A binder for this site on a Salinibacter nucleotidyltransferase faced a mixed chemical problem. Exposed aromatic and aliphatic side chains lay among acidic and basic ones, and burying a charged group without a partner is costly. The starting point was a helical minibinder of 75 residues.

Target sequence: MSSASTKTARPPQEDRLAERIVERLEGRGVRKIILFGSRVWGEPYPDSDLDVLVILDEDGRSENSAEKGALYRQVSKPLRDLQREMPLDLIVHTEGMHRRFRERDSMFARKVLEEGEVIYENGD

Starting binder: SEGDLEEFFELMEQIFIQSEKDAKKRERLLRKLERGFVAQLEPELKKKQKKVLKKIMSVKSIEENKKIFKDFRNQ

The two are predicted to dock like this:
């Protein structure tokens, strides 16, 4: 019990949710999972969305809306029951999309990459 | 600022993808985008992005929202 309070700053419910997200997605072509948004860097409200960026271990399937929809469903399907417990704001990137995300160097990208919490990484 | 504009389009597309048949979710995510991301932009970018958001919020069909988003992105 007490070890959880010394390892993370998140409430126990969110720690369990983050662990379950990783469990549901590891082994499904996922390279990296980043938590971001108010629950990581700011003003958590009990009913706030959990903002999740999932980076898939593939490069080429992102050229049109149908392909992006399929990528979203690939990630969102295993998480469906978790979204009933806490709303998820889910963003899905292929490696190519994530490379373009870094290259855009937007204010949003900087904050996610600098202040986001990596909860899973499958190597490079 | 060009990166911020392109990011706005990317976030809009992601919102559309995950909320295609759920108008309540789409409105919630669009409001969140405006409150969090757009509010922090330079005044000229805020005006452009808010204009696009207002158009999307005023239409009654998903197909019209997709067209508005794509038309604005192709500018």
């Amino acid at each position: 019990m007490s070890s959880a309070s010394t390892k993370t700053a998140r409430p126990p419910q969110e720690d369990r949710l983050a662990e379950r997200i990783v469990e549901r997605l590891e082994g499904r072509g996922v390279r990296k999972i980043i938590l971001f948004g108010s629950r990581v860097w700011g003003e958590p409200y009990p009913d706030s969305d959990l903002d999740v960026l999932v980076i898939l271990d593939e490069d080429g399937r992102s050229e049109n809306s149908a392909e992006k929809g399929a990528l979203y469903r690939q990630v969102s399907k295993p998480l469906r029951d978790l979204q009933r417990e806490m709303p998820l704001d889910l963003i899905v990137h292929t490696e190519g999309m994530h490379r373009r995300f870094r290259e855009r160097d937007s204010m949003f990208a900087r904050k996610v990459l600098e202040e986001g919490e990596v909860i899973y990484e499958n190597g490079d | 600022s060009e990166g911020d504009l392109e990011e706005f389009f990317e976030l809009m597309e992601q919102i559309f993808i995950q909320s295609e048949k759920d108008a309540k979710k789409r409105e919630r995510l669009l409001r969140k985008l405006e409150r969090g991301f757009v509010a922090q932009l330079e005044p000229e970018l805020k005006k452009k992005q808010k204009k696009v958001l207002k158009k999307i919020m005023s239409v009654k069909s998903i197909e019209e929202n997709k067209k508005i988003f794509k038309d604005f992105r192709n500018q």

All structures and outcomes here were predicted by computation, and none was tested experimentally.

In the starting model, binder helix 1 ran from the target's R104 and F108 toward its K68 and Y72, while helix 2 faced target aspartates D49, D51 and D89. Each trial applied several replacements to the parent sequence, meaning the best design at that point, and was compared with it.

The first trial, the E7->R, Q14->M and R28->V variant, was predicted to be a much weaker binder than the parent sequence. Binder E7 had formed a salt bridge with target R104 and a hydrogen bond with S106, binder Q14 had touched target I91, and binder R28 had paired with target D49. The variant could not be placed reliably, plausibly because a charge was reversed beside R104 and removed beside D49.

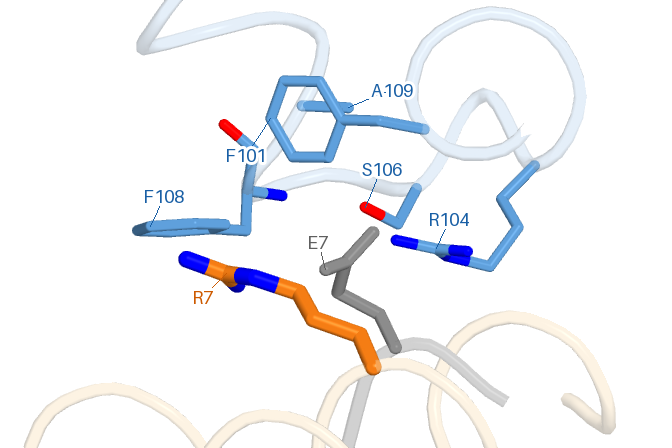
E7->R overlaid on the parent's pose near target R104, S106 and F108, with the old side chain gray, the new one orange and target residues blue. Only one of the repeated predictions is pictured each time, with dashes for its possible hydrogen bonds; the text goes by what most predictions agree on, which may be fewer bonds.

In trial 2, with Q14->W, L33->F and V52->A, predicted binding went up. Where the helix 1 glutamine had reached only target I91, tryptophan lay against K68, I91, V92 and M97. Binder F37 and Q40 also gained contact with target M107, and binder E13 with target S65. Positions 33 and 52, in helices 2 and 3, made no lasting target contact before or after. A broad indole covering a nonpolar patch was the likeliest explanation, although it was not isolated. All three replacements were carried forward.

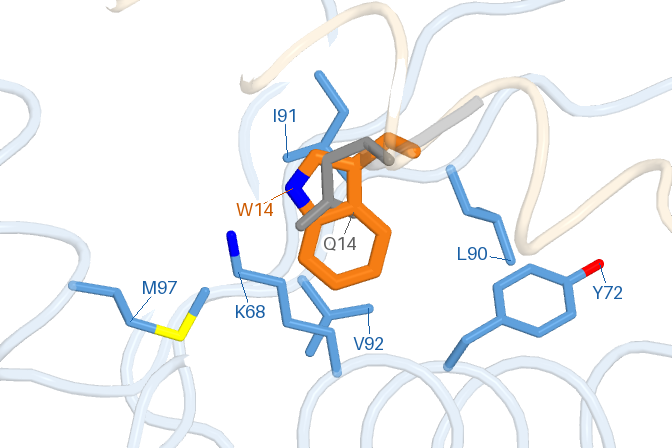
Q14->W among target K68, I91, V92 and M97.

The modelled outcome of E6->D, E13->D and F37->Y for engagement of the target, in trial 3, was a large loss. Binder E6 had touched target R104, E13 had engaged target S65 and K68, and F37 had rested on target M107 and F108. The binder shifted, and none of the new residues held a steady contact. Shorter acids may have lacked reach, or the added hydroxyl may have suited the nonpolar patch poorly.

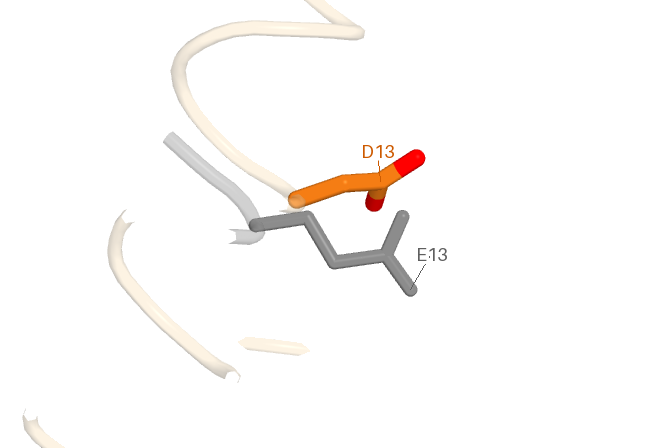
E13->D with the old binder overlaid on the new pose and no target residue near enough to draw.

Trial 4 combined E13->D, W14->F and Q18->R, and the outcome was a loss of predicted binding. Binder D13 kept the salt bridge to target K68, but neither it nor F14 packed against that lysine. Binder R18 paired with target D89, giving up glutamine's hydrogen bonds to D89 and the L90 backbone. The new charge pair apparently did not repay the lost fit.

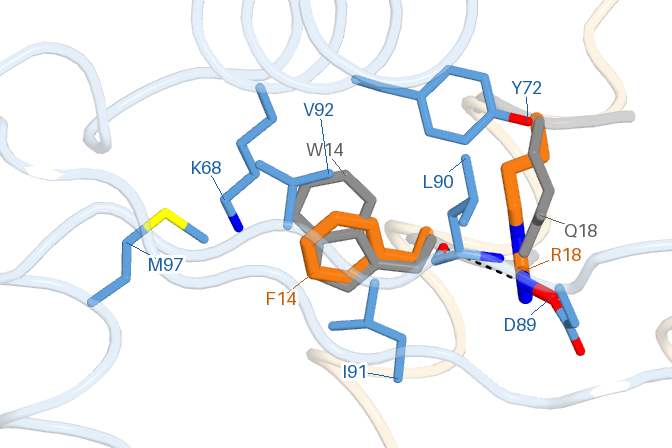
W14->F and Q18->R beside target K68, D89, L90 and I91.

The G3->D, E13->D and Q40->D variant of trial 5 was computed to be a far weaker binder. Binder G3 had grazed target R104 and S106, E13 had engaged target S65 and K68, and Q40 had leaned on target M107. No dependable pose emerged, so the cause was unclear, though an acid beside methionine was a possible mismatch.

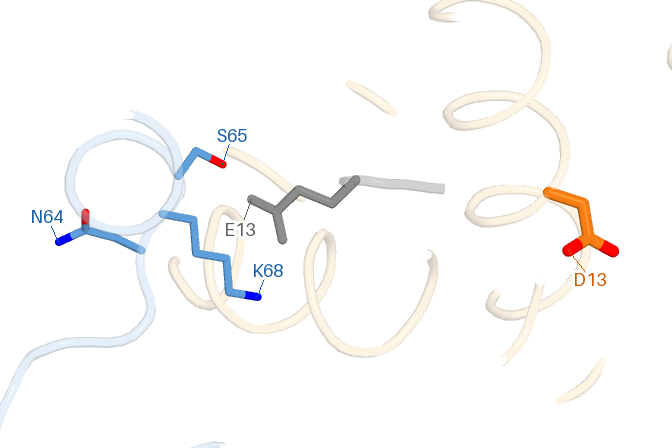
E13->D overlaid on the parent's pose near target N64, S65 and K68.

With E6->M, L11->G and Q40->R in trial 6, expected binding fell sharply. The original residues had touched target R104, F108 and M107, respectively, and the variant had no convincing placement. Glycine was a reasonable suspect, since it removes leucine's nonpolar surface and tends to destabilize helices.

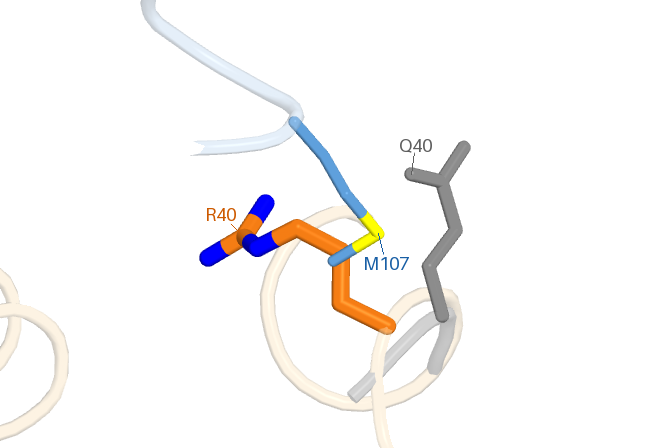
Q40->R overlaid on the parent's pose beside target M107.

For L11->V, E13->Y and Q18->A, in trial 7, the predicted effect on target engagement was a large loss. The bound arrangement was uncertain. Chemically, these helix 1 replacements shortened the side chain facing target F108, removed the charge facing K68, and deleted the amide that had bonded to D89 and L90. Any of these could have contributed.

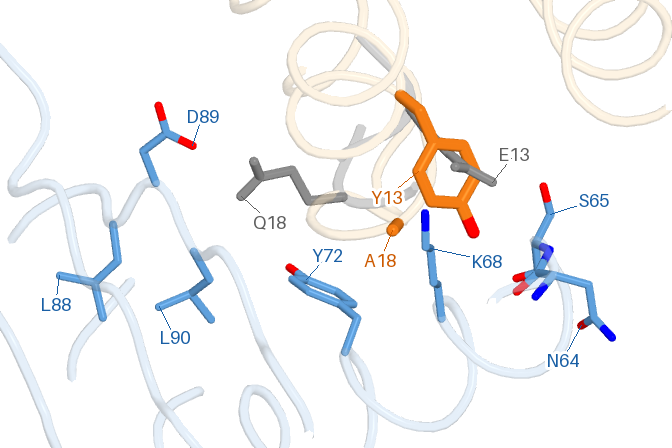
E13->Y and Q18->A overlaid on the parent's pose near target K68, Y72, D89 and L90.

The outcome of E13->D, Q18->R and A39->E in trial 8 was a large loss of modelled binding. Binder E13 and Q18 had supplied polar contacts around target K68 and D89, whereas A39 in helix 2 had no regular partner. The first two replacements had been compatible with a pose in trial 4, but here none was reliable, and the contacts did not explain the difference.

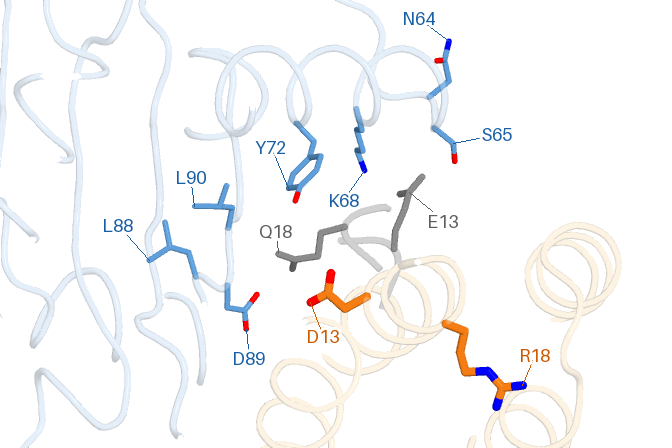
Q18->R and E13->D overlaid on the parent's pose near target S65, K68, Y72 and D89.

Trial 9, the W14->F, K32->H and L41->R variant, was predicted to bind much more weakly. Binder K32 had bridged target D49, D51 and D89, a role that a shorter, mostly neutral histidine would probably fill poorly. The ring at position 14 also shrank, and a charge replaced the loop leucine that had touched target M107. No trustworthy pose was available to separate these effects.

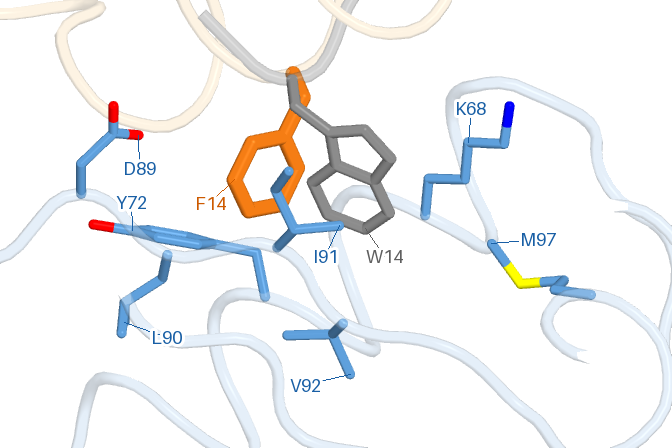
W14->F overlaid on the parent's pose among target K68, I91, V92 and M97.

In trial 10, with K21->D, E27->Q and N65->Q, computed binding went up. These binder positions lay in a loop, helix 2 and helix 4, and none held a persistent target contact before or after. Direct contacts therefore did not explain the gain, though an effect on the binder's fold or charge distribution was possible. All three joined the parent sequence.

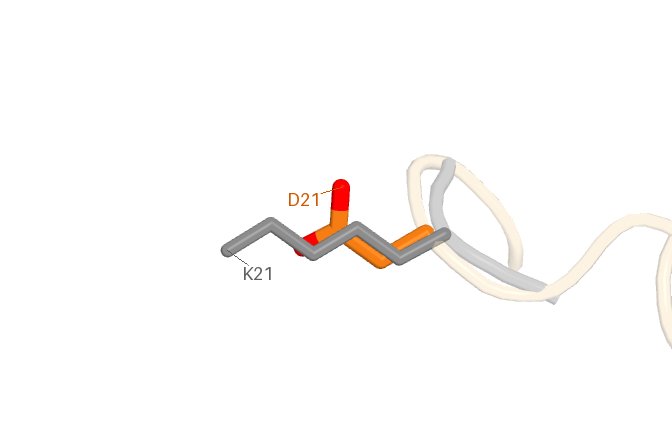
K21->D, with no target residue near enough to draw.

The predicted outcome of E13->Y, R28->V and L41->A for engagement, in trial 11, was a large loss. The binder adopted a different pose, with Y13 meeting target D89, I91 and F108 instead of K68. Binder V28 lost the salt bridge to target D49, and A41 lost a marginal contact with target M107. The original charge pairs may have helped hold the helices in register.

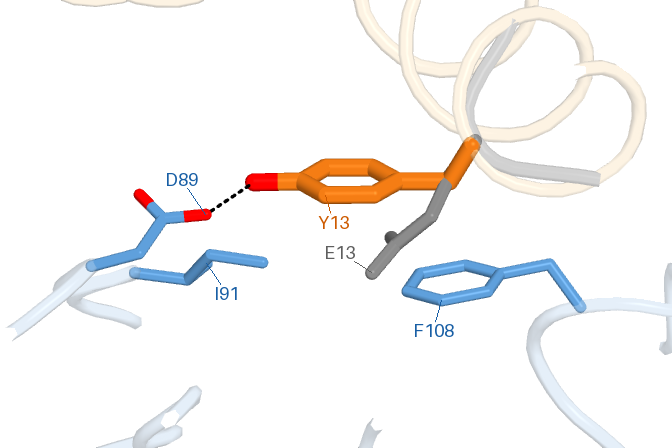
E13->Y near target D89, I91 and F108, with the old binder overlaid on the new pose.

Trial 12 introduced K25->E, A52->L and Q65->N, and the result was a large loss of expected binding. In helix 2, K25 had only brushed target Y72, Q83 and L88, but E25 put a negative charge near target D89. Repulsion was a plausible cause, even though binder R28 gained a salt bridge to D89. Binder positions 52 and 65 still had no stable target contact, but indirect effects remained possible.

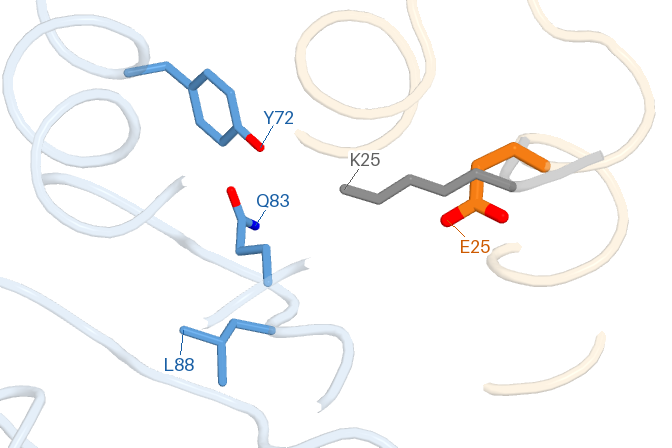
K25->E near target Y72, Q83 and L88.

The W14->M, Q18->M and Q40->M variant of trial 13 was modelled as a weaker binder than the parent sequence. Binder M14 retained only target I91, and M18 touched target Y72 and D89 without glutamine's hydrogen bonds. Binder M40 reached target F108 as well as M107, which apparently did not compensate.

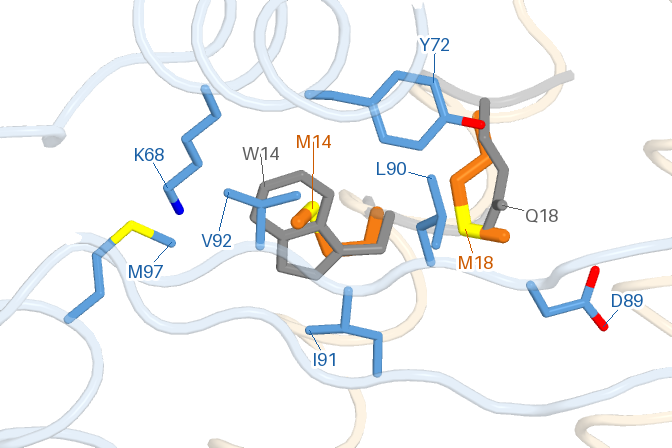
W14->M and Q18->M beside target Y72, D89, I91 and M97.

With W14->L, I17->W and F37->I in trial 14, predicted binding dropped steeply. Binder L14 touched only target I91, while I37 stayed on target F108. Binder W17 kept target K68 but traded Y72 for S65 and G69, and binder Q18 lost its hydrogen bond to target D89. A tryptophan one helical turn along did not appear to substitute for the one at position 14.

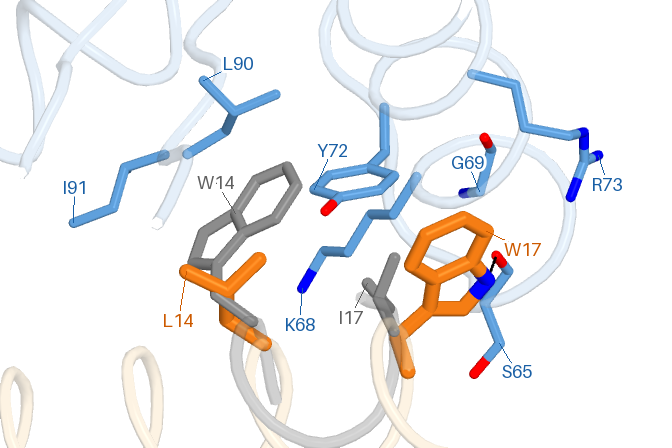
I17->W and W14->L near target S65, K68, G69, Y72 and I91.

For E7->D, L11->Y and I17->K, in trial 15, the computed effect on engagement was a large loss. Binder D7 kept its polar bonds to target R104 and S106 but no longer reached F101. Binder Y11 added contacts with target F36, D89 and I91, while K17 left target K68 and Y72 for S65 and G69. Binder W14 also lost target M97, suggesting that the new contacts came at the expense of helix 1's seating.

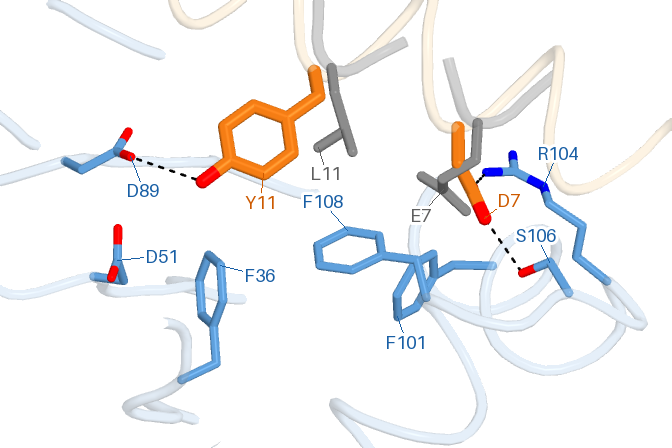
E7->D and L11->Y near target D89, F101, R104, S106 and F108.

The outcome of E13->D, W14->I and Q40->F in trial 16 was a loss of predicted binding. Binder D13 kept its salt bridge to target K68 without the packing, I14 reached only target I91, and F40 scarcely met target M107. Hydrophobic character seemed insufficient without the matching shape.

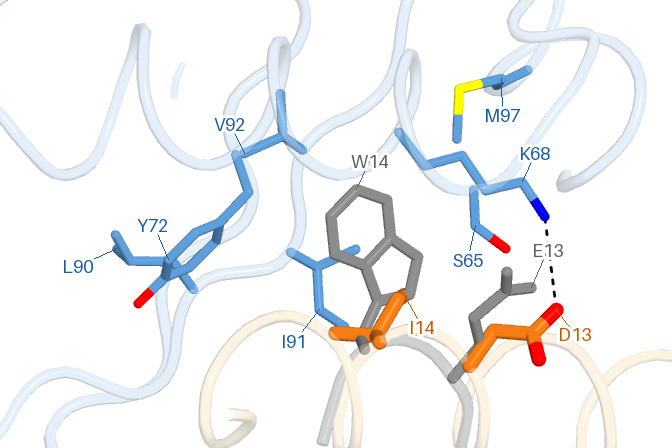
W14->I and E13->D beside target K68, I91, V92 and M97.

Trial 17, the G3->D, E13->D and W14->D variant, was predicted to be a weaker binder. Binder D3 settled against target R104 and S106, while its neighbor D4 lost its packing on S106. Binder D13 retained only the charge pair with target K68, and D14 touched only target I91. Reduced coverage of the nonpolar patch probably contributed.

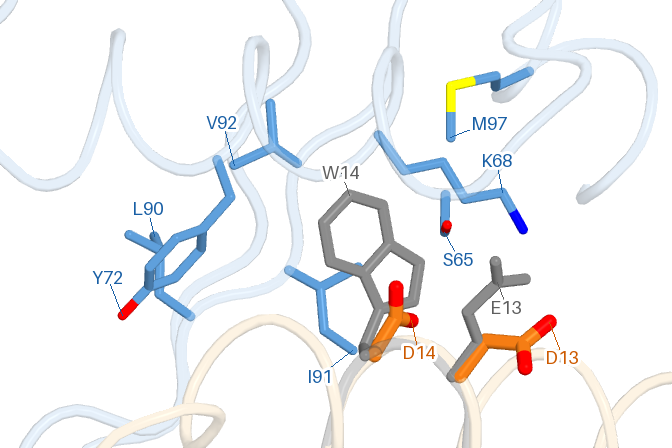
W14->D and E13->D beside target K68, I91, V92 and M97.

The best design was the one from trial 10, carrying Q14->W, K21->D, E27->Q, L33->F, V52->A and N65->Q. It was predicted to bind far better than the start, with a confidently modelled interface.

Final binder: SEGDLEEFFELMEWIFIQSEDDAKKRQRLLRKFERGFVAQLEPELKKKQKKALKKIMSVKSIEEQKKIFKDFRNQ

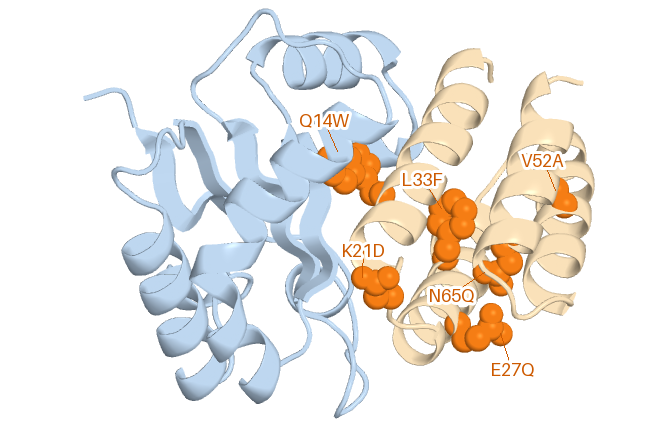
The final complex, with the target pale blue, the binder pale orange and side chains that differ from the start as orange spheres.

The predictions favored a helix 1 with tryptophan at position 14, spanning target K68, I91, V92 and M97. Around it they favored glutamates at binder positions 7 and 13 for target R104 and K68, aliphatic L11 and I17 for target F108 and Y72, and the Q18 amide for target D89 and the L90 backbone. On helix 2, the preferred design kept basic R28 and K32 facing the target's aspartates, F37 on target F108, and Q40 on target M107.

They disfavored combinations that shrank binder position 14, shortened the interface glutamates, removed salt bridges, put glycine at position 11, or placed an acid at position 25 near target D89. Because replacements always came in groups, each of these single-position preferences remained an inference.